# Mutating a nanobody against a Sphingomonas DUF6894 protein

The nanobody covered a surface of the target, a DUF6894 family protein from Sphingomonas, made up of one face of a helix, the neighbouring strands and an acidic loop. Every structure and outcome here was computed, and none was checked by experiment.

Target sequence: MQRYFVNLTEHGLRITDDDGFLASGLEAARQMAVAGAREMMAADIVNGKLCLSTLIEILDENRIVLDRARFKDLIHVSGG

Starting nanobody: QVQLQESGGGLVQAGGSLRLSCAASGQTSSIRSMGWFRQAPGKEREFVALISLSRGTTYYADSVQGRFTISRDNAETTVYLQMNSLKPEDTAVYYCAASFFGISEPDERGLYWGQGTQVTVSS

Predicted structure:
Amino acid sequence: MQRYFVNLTEHGLRITDDDGFLASGLEAARQMAVAGAREMMAADIVNGKLCLSTLIEILDENRIVLDRARFKDLIHVSGG
Amino acid sequence: QVQLQESGGGLVQAGGSLRLSCAASGQTSSIRSMGWFRQAPGKEREFVALISLSRGTTYYADSVQGRFTISRDNAETTVYLQMNSLKPEDTAVYYCAASFFGISEPDERGLYWGQGTQVTVSS
């Protein structure tokens, strides 16, 4: 088990994950981060909003960025 | 999905104490933080307290700092709000909230909400 952190950036504002979480490796940490992002988008949609440009960054215990994704890359949007 | 159930609200005299509870059920293993917001009649909902479920780090609104204490029971995915030295201005509906990110934010973005529990502090 290793500690990972997930930071969010929305409209240039960084929201830092001070506590992090434990996962067995990067792929497990990524799956947790993606699940969290999709839950956040679901809750935002219930409130009539969605910011697809929100960036997540997954960091290791030394605060090195291991992966990045934007909300738009984690869902498929069609129509419009 | 996650469901949040608050309990412990009621009527109390100014200067008294009350303890709120919030039990989470459903897909609770992914919850990163839980907390409390409140809404008085005719006012916007405001942040009260937040606790990280990973390290137990706590955050409080200035208006409750030193009077309220948030705590947790990780075995049950339950958080508590101990409210001491209550004042009439603490009167509100108190809402439990949960986040799937470990973000210590007082804003309402991406939160799951309980149904709320009424707290009334009489003078």
């Amino acid at each position: 088990m290793q500690r990972y952190f997930v930071n969010l950036t929305e409209h240039g504002l960084r929201i830092t994950d001070d506590d992090g979480f434990l996962a067995s490796g990067l792929e497990a940490a990524r799956q947790m981060a993606v699940a969290g992002a999709r839950e956040m988008m679901a809750a935002d949609i219930v409130n009539g909003k969605l910011c697809l440009s929100t960036l997540i960054e997954i960091l290791d215990e030394n605060r090195i960025v291991l992966d990045r994704a934007r909300f738009k890359d984690l869902i498929h949007v069609s129509g419009g | 999905q996650v469901q949040l159930q608050e309990s412990g609200g009621g009527l109390v005299q100014a200067g008294g104490s009350l303890r709120l509870s919030c039990a989470a059920s459903g897909q609770t293993s992914s919850i990163r933080s839980m907390g409390w917001f409140r809404q008085a009649p005719g006012k916007e909902r405001e942040f009260v307290a937040l606790i990280s479920l990973s390290r137990g780090t706590t955050y409080y609104a200035d208006s409750v700092q030193g009077r309220f204490t948030i705590s947790r029971d990780n075995a049950e995915t339950t958080v508590y709000l101990q409210m001491n030295s209550l004042k009439p201005e603490d009167t509100a509906v108190y809402y439990c909230a949960a986040s799937f990110f470990g973000i210590s934010e007082p804003d309402e973005r991406g939160l799951y909400w309980g149904q709320g529990t009424q707290v009334t502090v009489s003078s």

Residues were numbered sequentially along each chain, not by an antibody scheme. Each round mutated the current lead, initially the starting nanobody, and was compared with it.

## CDR1 and the surrounding loops

In round 1, upon S30L, R32Q, G102L and I103A, the complex was predicted to form less readily. Binder R32 had made a salt bridge with target D17, hydrogen-bonded to the G20 backbone and lain against G20 and F21, while the other mutated residues had made little contact. The variant had no reliable pose. Losing the positive charge was a plausible cause, though not an isolated one.

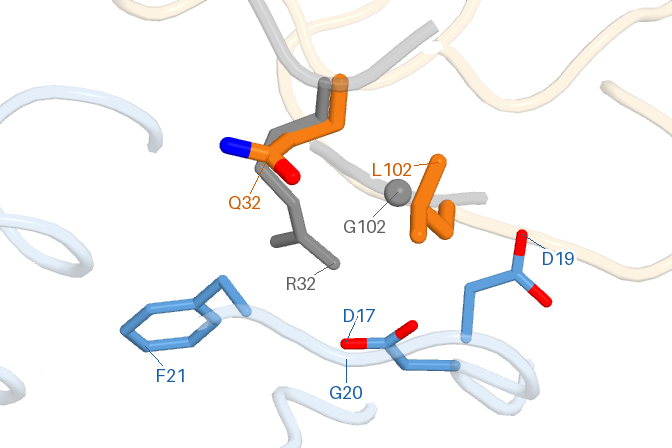
R32Q and G102L near target D17, D19, G20 and F21, with old side chains gray, new ones orange and target residues blue. In every panel, a dashed line is a polar contact in that particular model; only those that persist from model to model count as bonds in the text.

In round 2, swapping in R32W and F100Y left a weaker predicted binder, again without a dependable pose. Tryptophan could not replace the salt bridge to target D17. Tyrosine added a hydroxyl to a ring that had rested on target G36 and E39, with unknown effect.

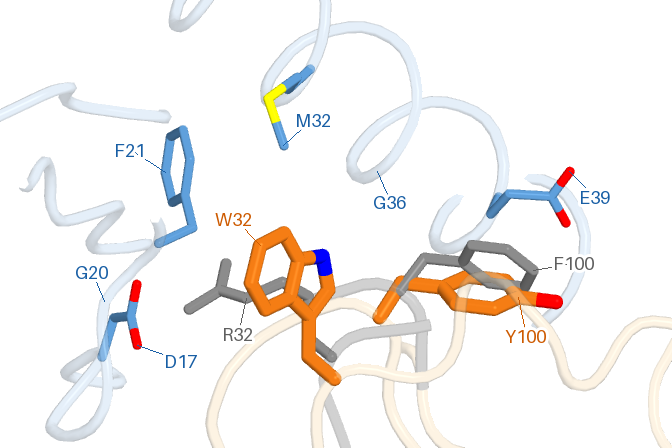
R32W and F100Y with target D17, G20, F21, M32, G36 and E39.

Round 3 altered the binder by S54D, G56Q, G102D and R109K, and its modelled grip loosened greatly. Binder S54 had hydrogen-bonded to target R3 and the G20 backbone, and binder R109 had paired with target E10. No clear pose emerged. Both new aspartates would have sat near the target's acidic loop, so repulsion may have contributed. The starting nanobody remained the current lead.

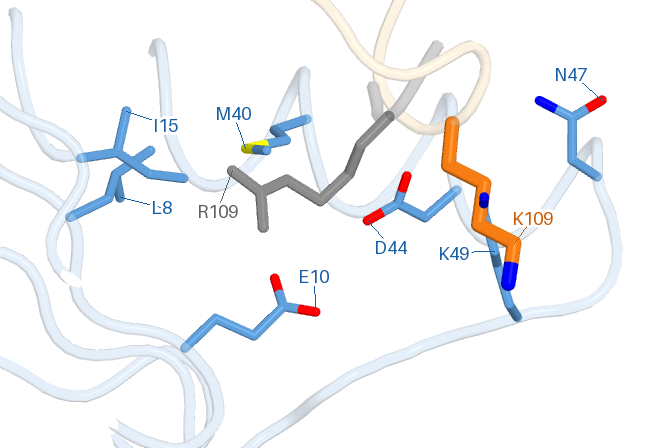
R109K, laid onto the earlier design's pose, with target L8, E10, I15, M40, D44 and K49 among the residues drawn.

## CDR3 between the helix and strands

In round 4, the S104N and E105I variant showed better predicted binding. Neither original residue had held a steady contact. Now N104 hydrogen-bonded to target D18 and the T16 backbone, and I105 leaned on target I15. Binder R55 and R109 also gained salt bridges to target D19 and D44, respectively. Adding contacts while removing an acid near an acidic surface could explain the gain. Both mutations were carried forward.

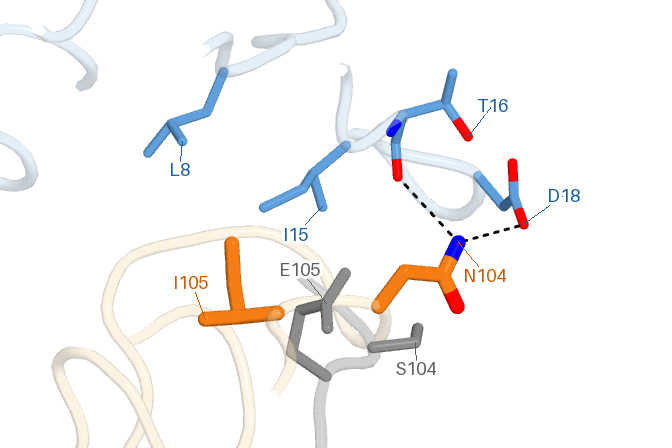
S104N and E105I with target L8, I15, T16 and D18.

In round 5, the sequence containing S30L, I31L, F101L and G102P was predicted to bind more tightly. L30 settled on target M32, while L31 made no steady contact. L101 kept the phenylalanine's contacts with target L8, G36, A37 and M40, trading V6 for F71. P102 pressed on target D17, which glycine had only grazed. Leucine seemed to suit the hydrophobic pocket, and proline may have stiffened the loop, but credit could not be divided. All four entered the current lead.

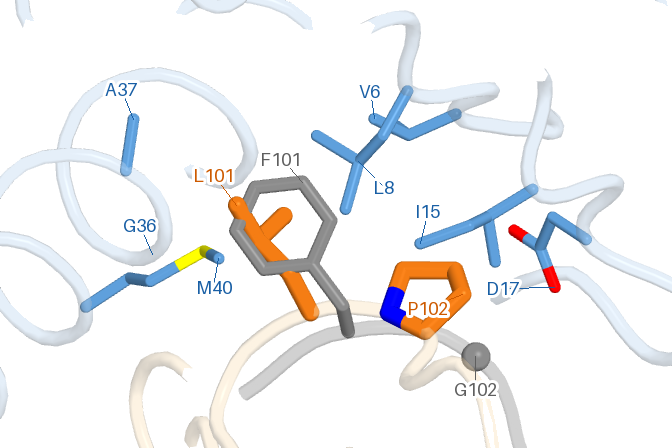
F101L and G102P with target V6, L8, I15, D17, G36, A37 and M40.

In round 6, upon R32N, G56S, F100R and L101A, the complex was predicted to form far less readily and could not be placed with confidence. The mutations removed the salt bridge to target D17, replaced the ring lying on the target helix and shortened the side chain in the pocket. Any of these could have been costly.

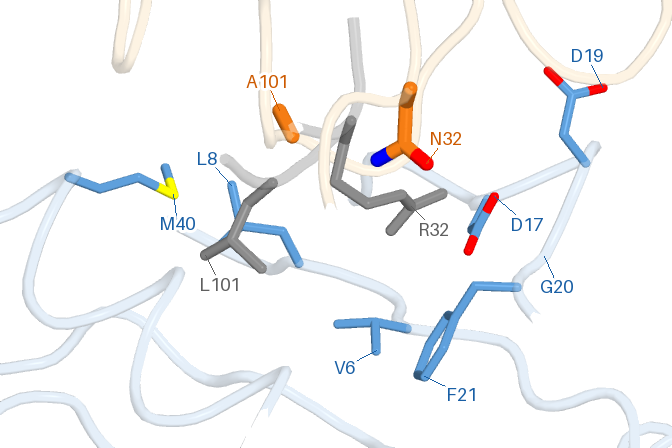
L101A and R32N with target V6, L8, D17, D19, G20, F21 and M40.

In round 7, swapping in L101I, G110R, L111T and Y112L left a much weaker predicted binder with a shifted pose. I101 retained only target M40, perhaps because branching near the backbone suited the pocket poorly. L112 lost the tyrosine's hydrogen bonds to target E39 and its packing on E39 and A43, and T111 made no steady contact. R110 formed salt bridges with target E10 and D44 in place of glycine's backbone hydrogen bond to D44, but these apparently did not compensate.

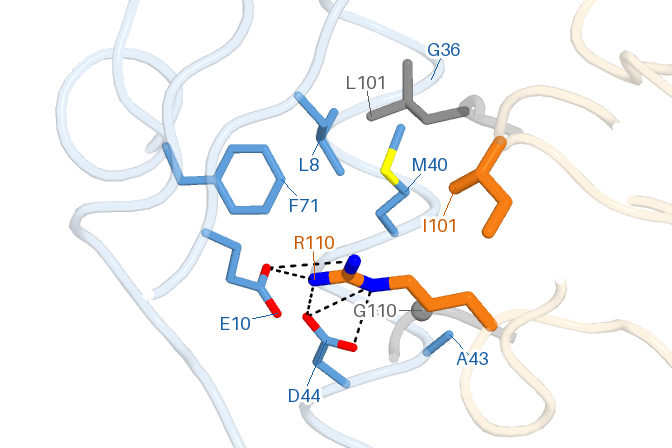
L101I and G110R with target L8, E10, G36, M40, A43, D44 and F71.

## Binder position 32 and the acidic loop

Round 8 altered the binder by R32G and N104H, and its predicted grip loosened sharply. Glycine left no side chain to reach target D17 or F21. Histidine replaced an asparagine that by then rested on target I15. Without a trustworthy pose, the two effects could not be told apart.

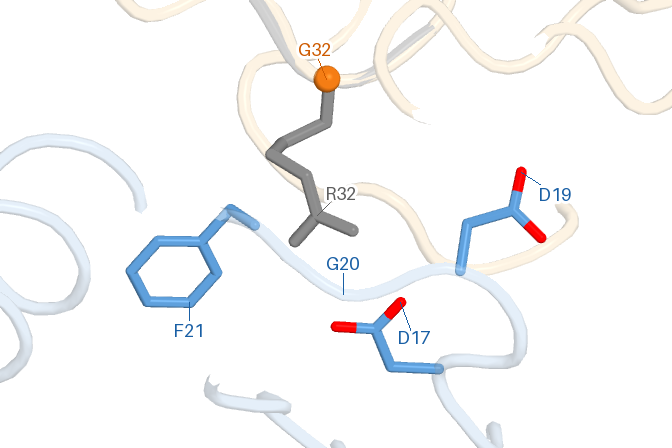
R32G, laid onto the earlier design's pose, with target D17, D19, G20 and F21.

In round 9, the R32V and G56P variant showed far poorer predicted binding and no settled pose. Valine had neither the reach nor the charge for target D17. Binder G56 had only brushed target D19, but proline could have strained the CDR2 backbone.

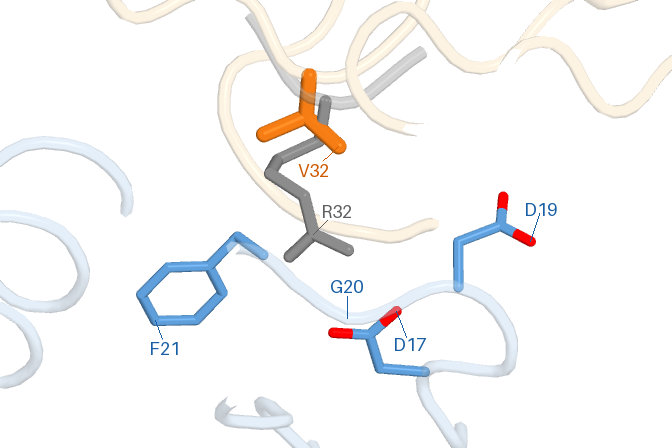
R32V with target D17, D19, G20 and F21.

In round 10, the sequence containing R32K and G110T was predicted to bind much more loosely, with its placement uncertain. Lysine kept the charge but lacked arginine's flat guanidinium group, which may have been needed to engage target D17, G20 and F21 together. Alternatively, threonine may have disturbed the backbone hydrogen bond from binder position 110 to target D44.

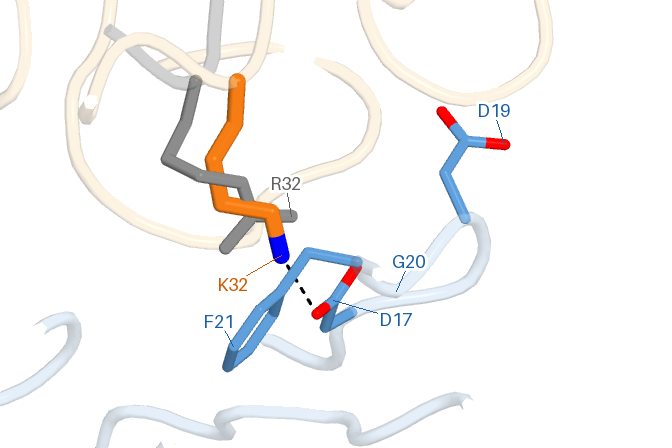
R32K with target D17, D19, G20 and F21.

In round 11, upon R32Q and L101F, the complex was predicted to form far less readily, and its pose was unresolved. Phenylalanine had occupied the pocket in earlier leads, so suspicion fell mainly on the lost arginine and its bridge to target D17. The round 5 design remained the current lead.

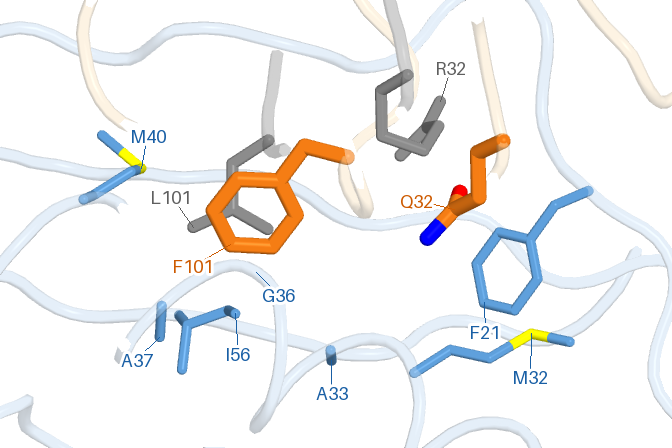
L101F and R32Q with target F21, M32, A33, G36, A37, M40 and I56.

## CDR2 and the rim of the interface

In round 12, swapping in S54F and I103V left a much stronger predicted binder. F54 gave up serine's hydrogen bonds to target R3 and G20, but spread across R3, D19, G20, F21 and L22, and its backbone hydrogen-bonded to D19. V103, like isoleucine, only skimmed target I15. The ring's broad coverage was the likelier source of the gain, although it was not tested alone. Both mutations were carried forward.

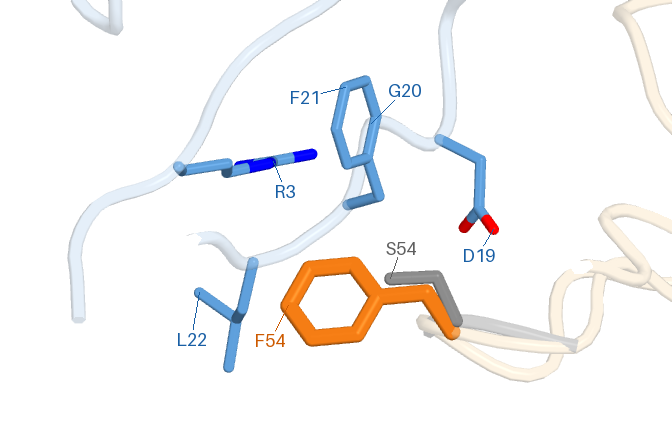
S54F with target R3, D19, G20, F21 and L22.

Round 13 altered the binder by L30Q and G56D, and its modelled grip loosened. L30 had by then only grazed target M32 and A35, and Q30 grazed A35 alone. D56 made no steady contact. These small differences explained little, though an added acid near target D19 may have been unfavorable. The current lead was kept.

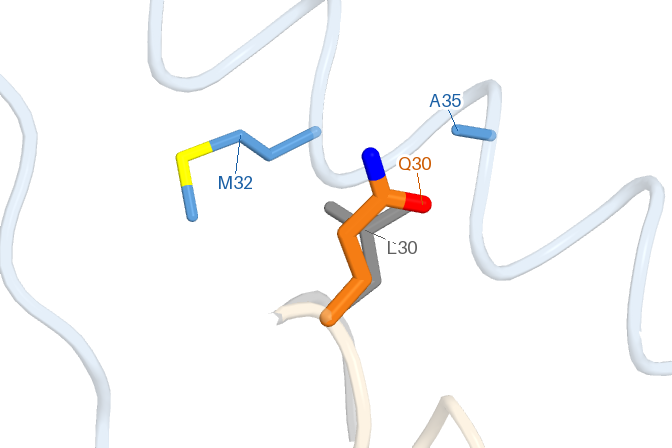
L30Q with target M32 and A35.

In round 14, the S52G, F100W, L101Y and R109L variant showed far poorer predicted binding. G52 lost serine's hydrogen bond to target D19. W100 added contact with target M40, but Y101 retained only L8 and M40, perhaps because its hydroxyl suited the pocket badly. L109 still touched target E10 but surrendered arginine's salt bridges to E10 and D44 and its hydrogen bond to T54. Polar and hydrophobic losses probably added up.

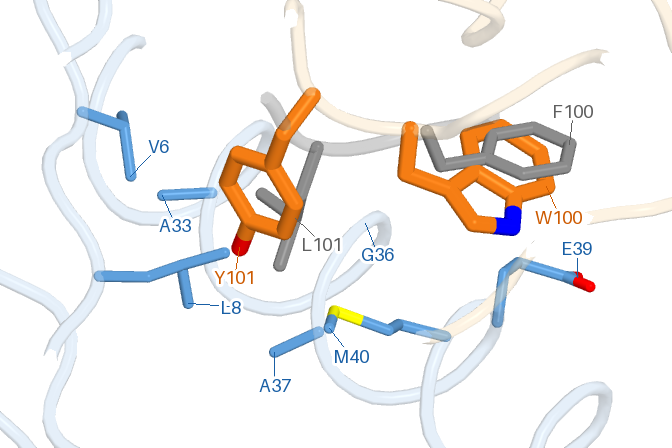
L101Y and F100W with target V6, L8, A33, G36, A37, E39 and M40.

In round 15, the sequence containing F54Y and G110K was predicted to bind much more loosely. Y54 kept the phenylalanine's contacts except target R3. K110 bridged to target E10 and D44, but the backbone hydrogen bond to D44 disappeared, and binder L101, P102 and R109 each lost some packing. As in round 7, a long side chain at position 110 may have unsettled CDR3.

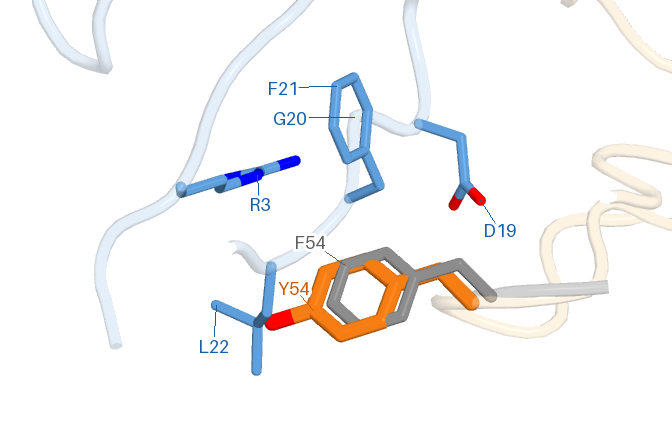
F54Y with target R3, D19, G20, F21 and L22.

In round 16, upon F54Y, V103I, R109E and G110P, the complex was predicted to form far less readily, with no credible pose. Glutamate put a negative charge where arginine had paired with target E10 and D44, and proline removed the backbone NH available to bond with D44. Either seemed more disruptive than adding a hydroxyl at 54 or restoring isoleucine at 103.

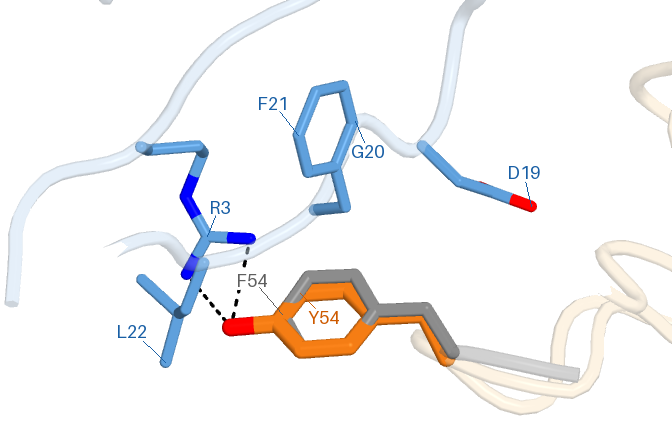
F54Y with target R3, D19, G20, F21 and L22.

## The whole interface

The round 12 design was the best overall, with a confidently modelled interface and far better predicted binding than the start. It carried S30L, I31L, S54F, F101L, G102P, I103V, S104N and E105I.

Final nanobody: QVQLQESGGGLVQAGGSLRLSCAASGQTSLLRSMGWFRQAPGKEREFVALISLFRGTTYYADSVQGRFTISRDNAETTVYLQMNSLKPEDTAVYYCAASFLPVNIPDERGLYWGQGTQVTVSS

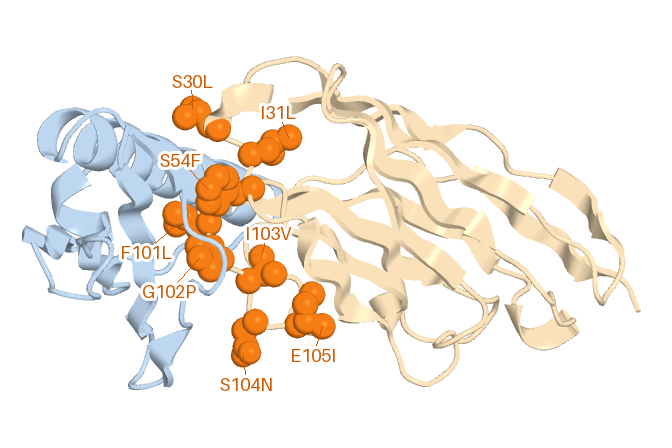
The final complex, with the target pale blue, the binder pale orange and side chains that differ from the start as orange spheres.

Because mutations always came in groups, preferences at single positions remained inferences. Along the target's acidic loop, the predictions favored arginine at binder position 32 for D17, G20 and F21, serine at 52 for D19, and phenylalanine at 54 over the patch from R3 to L22. Binder P102 and N104 added packing on target L8, D17 and I15.

At the helix, they favored leucine at binder position 101 for the pocket lined by target L8, G36, A37, M40 and F71, with F100 and Y112 against target E39. Arginine at 109 served target E10 and D44, and glycine at 110 bonded to D44 through its backbone.

The predictions argued against replacing binder R32, R109 or G110, placing acids near the target's acidic patches, and putting small, beta-branched or hydroxyl-bearing side chains at position 101.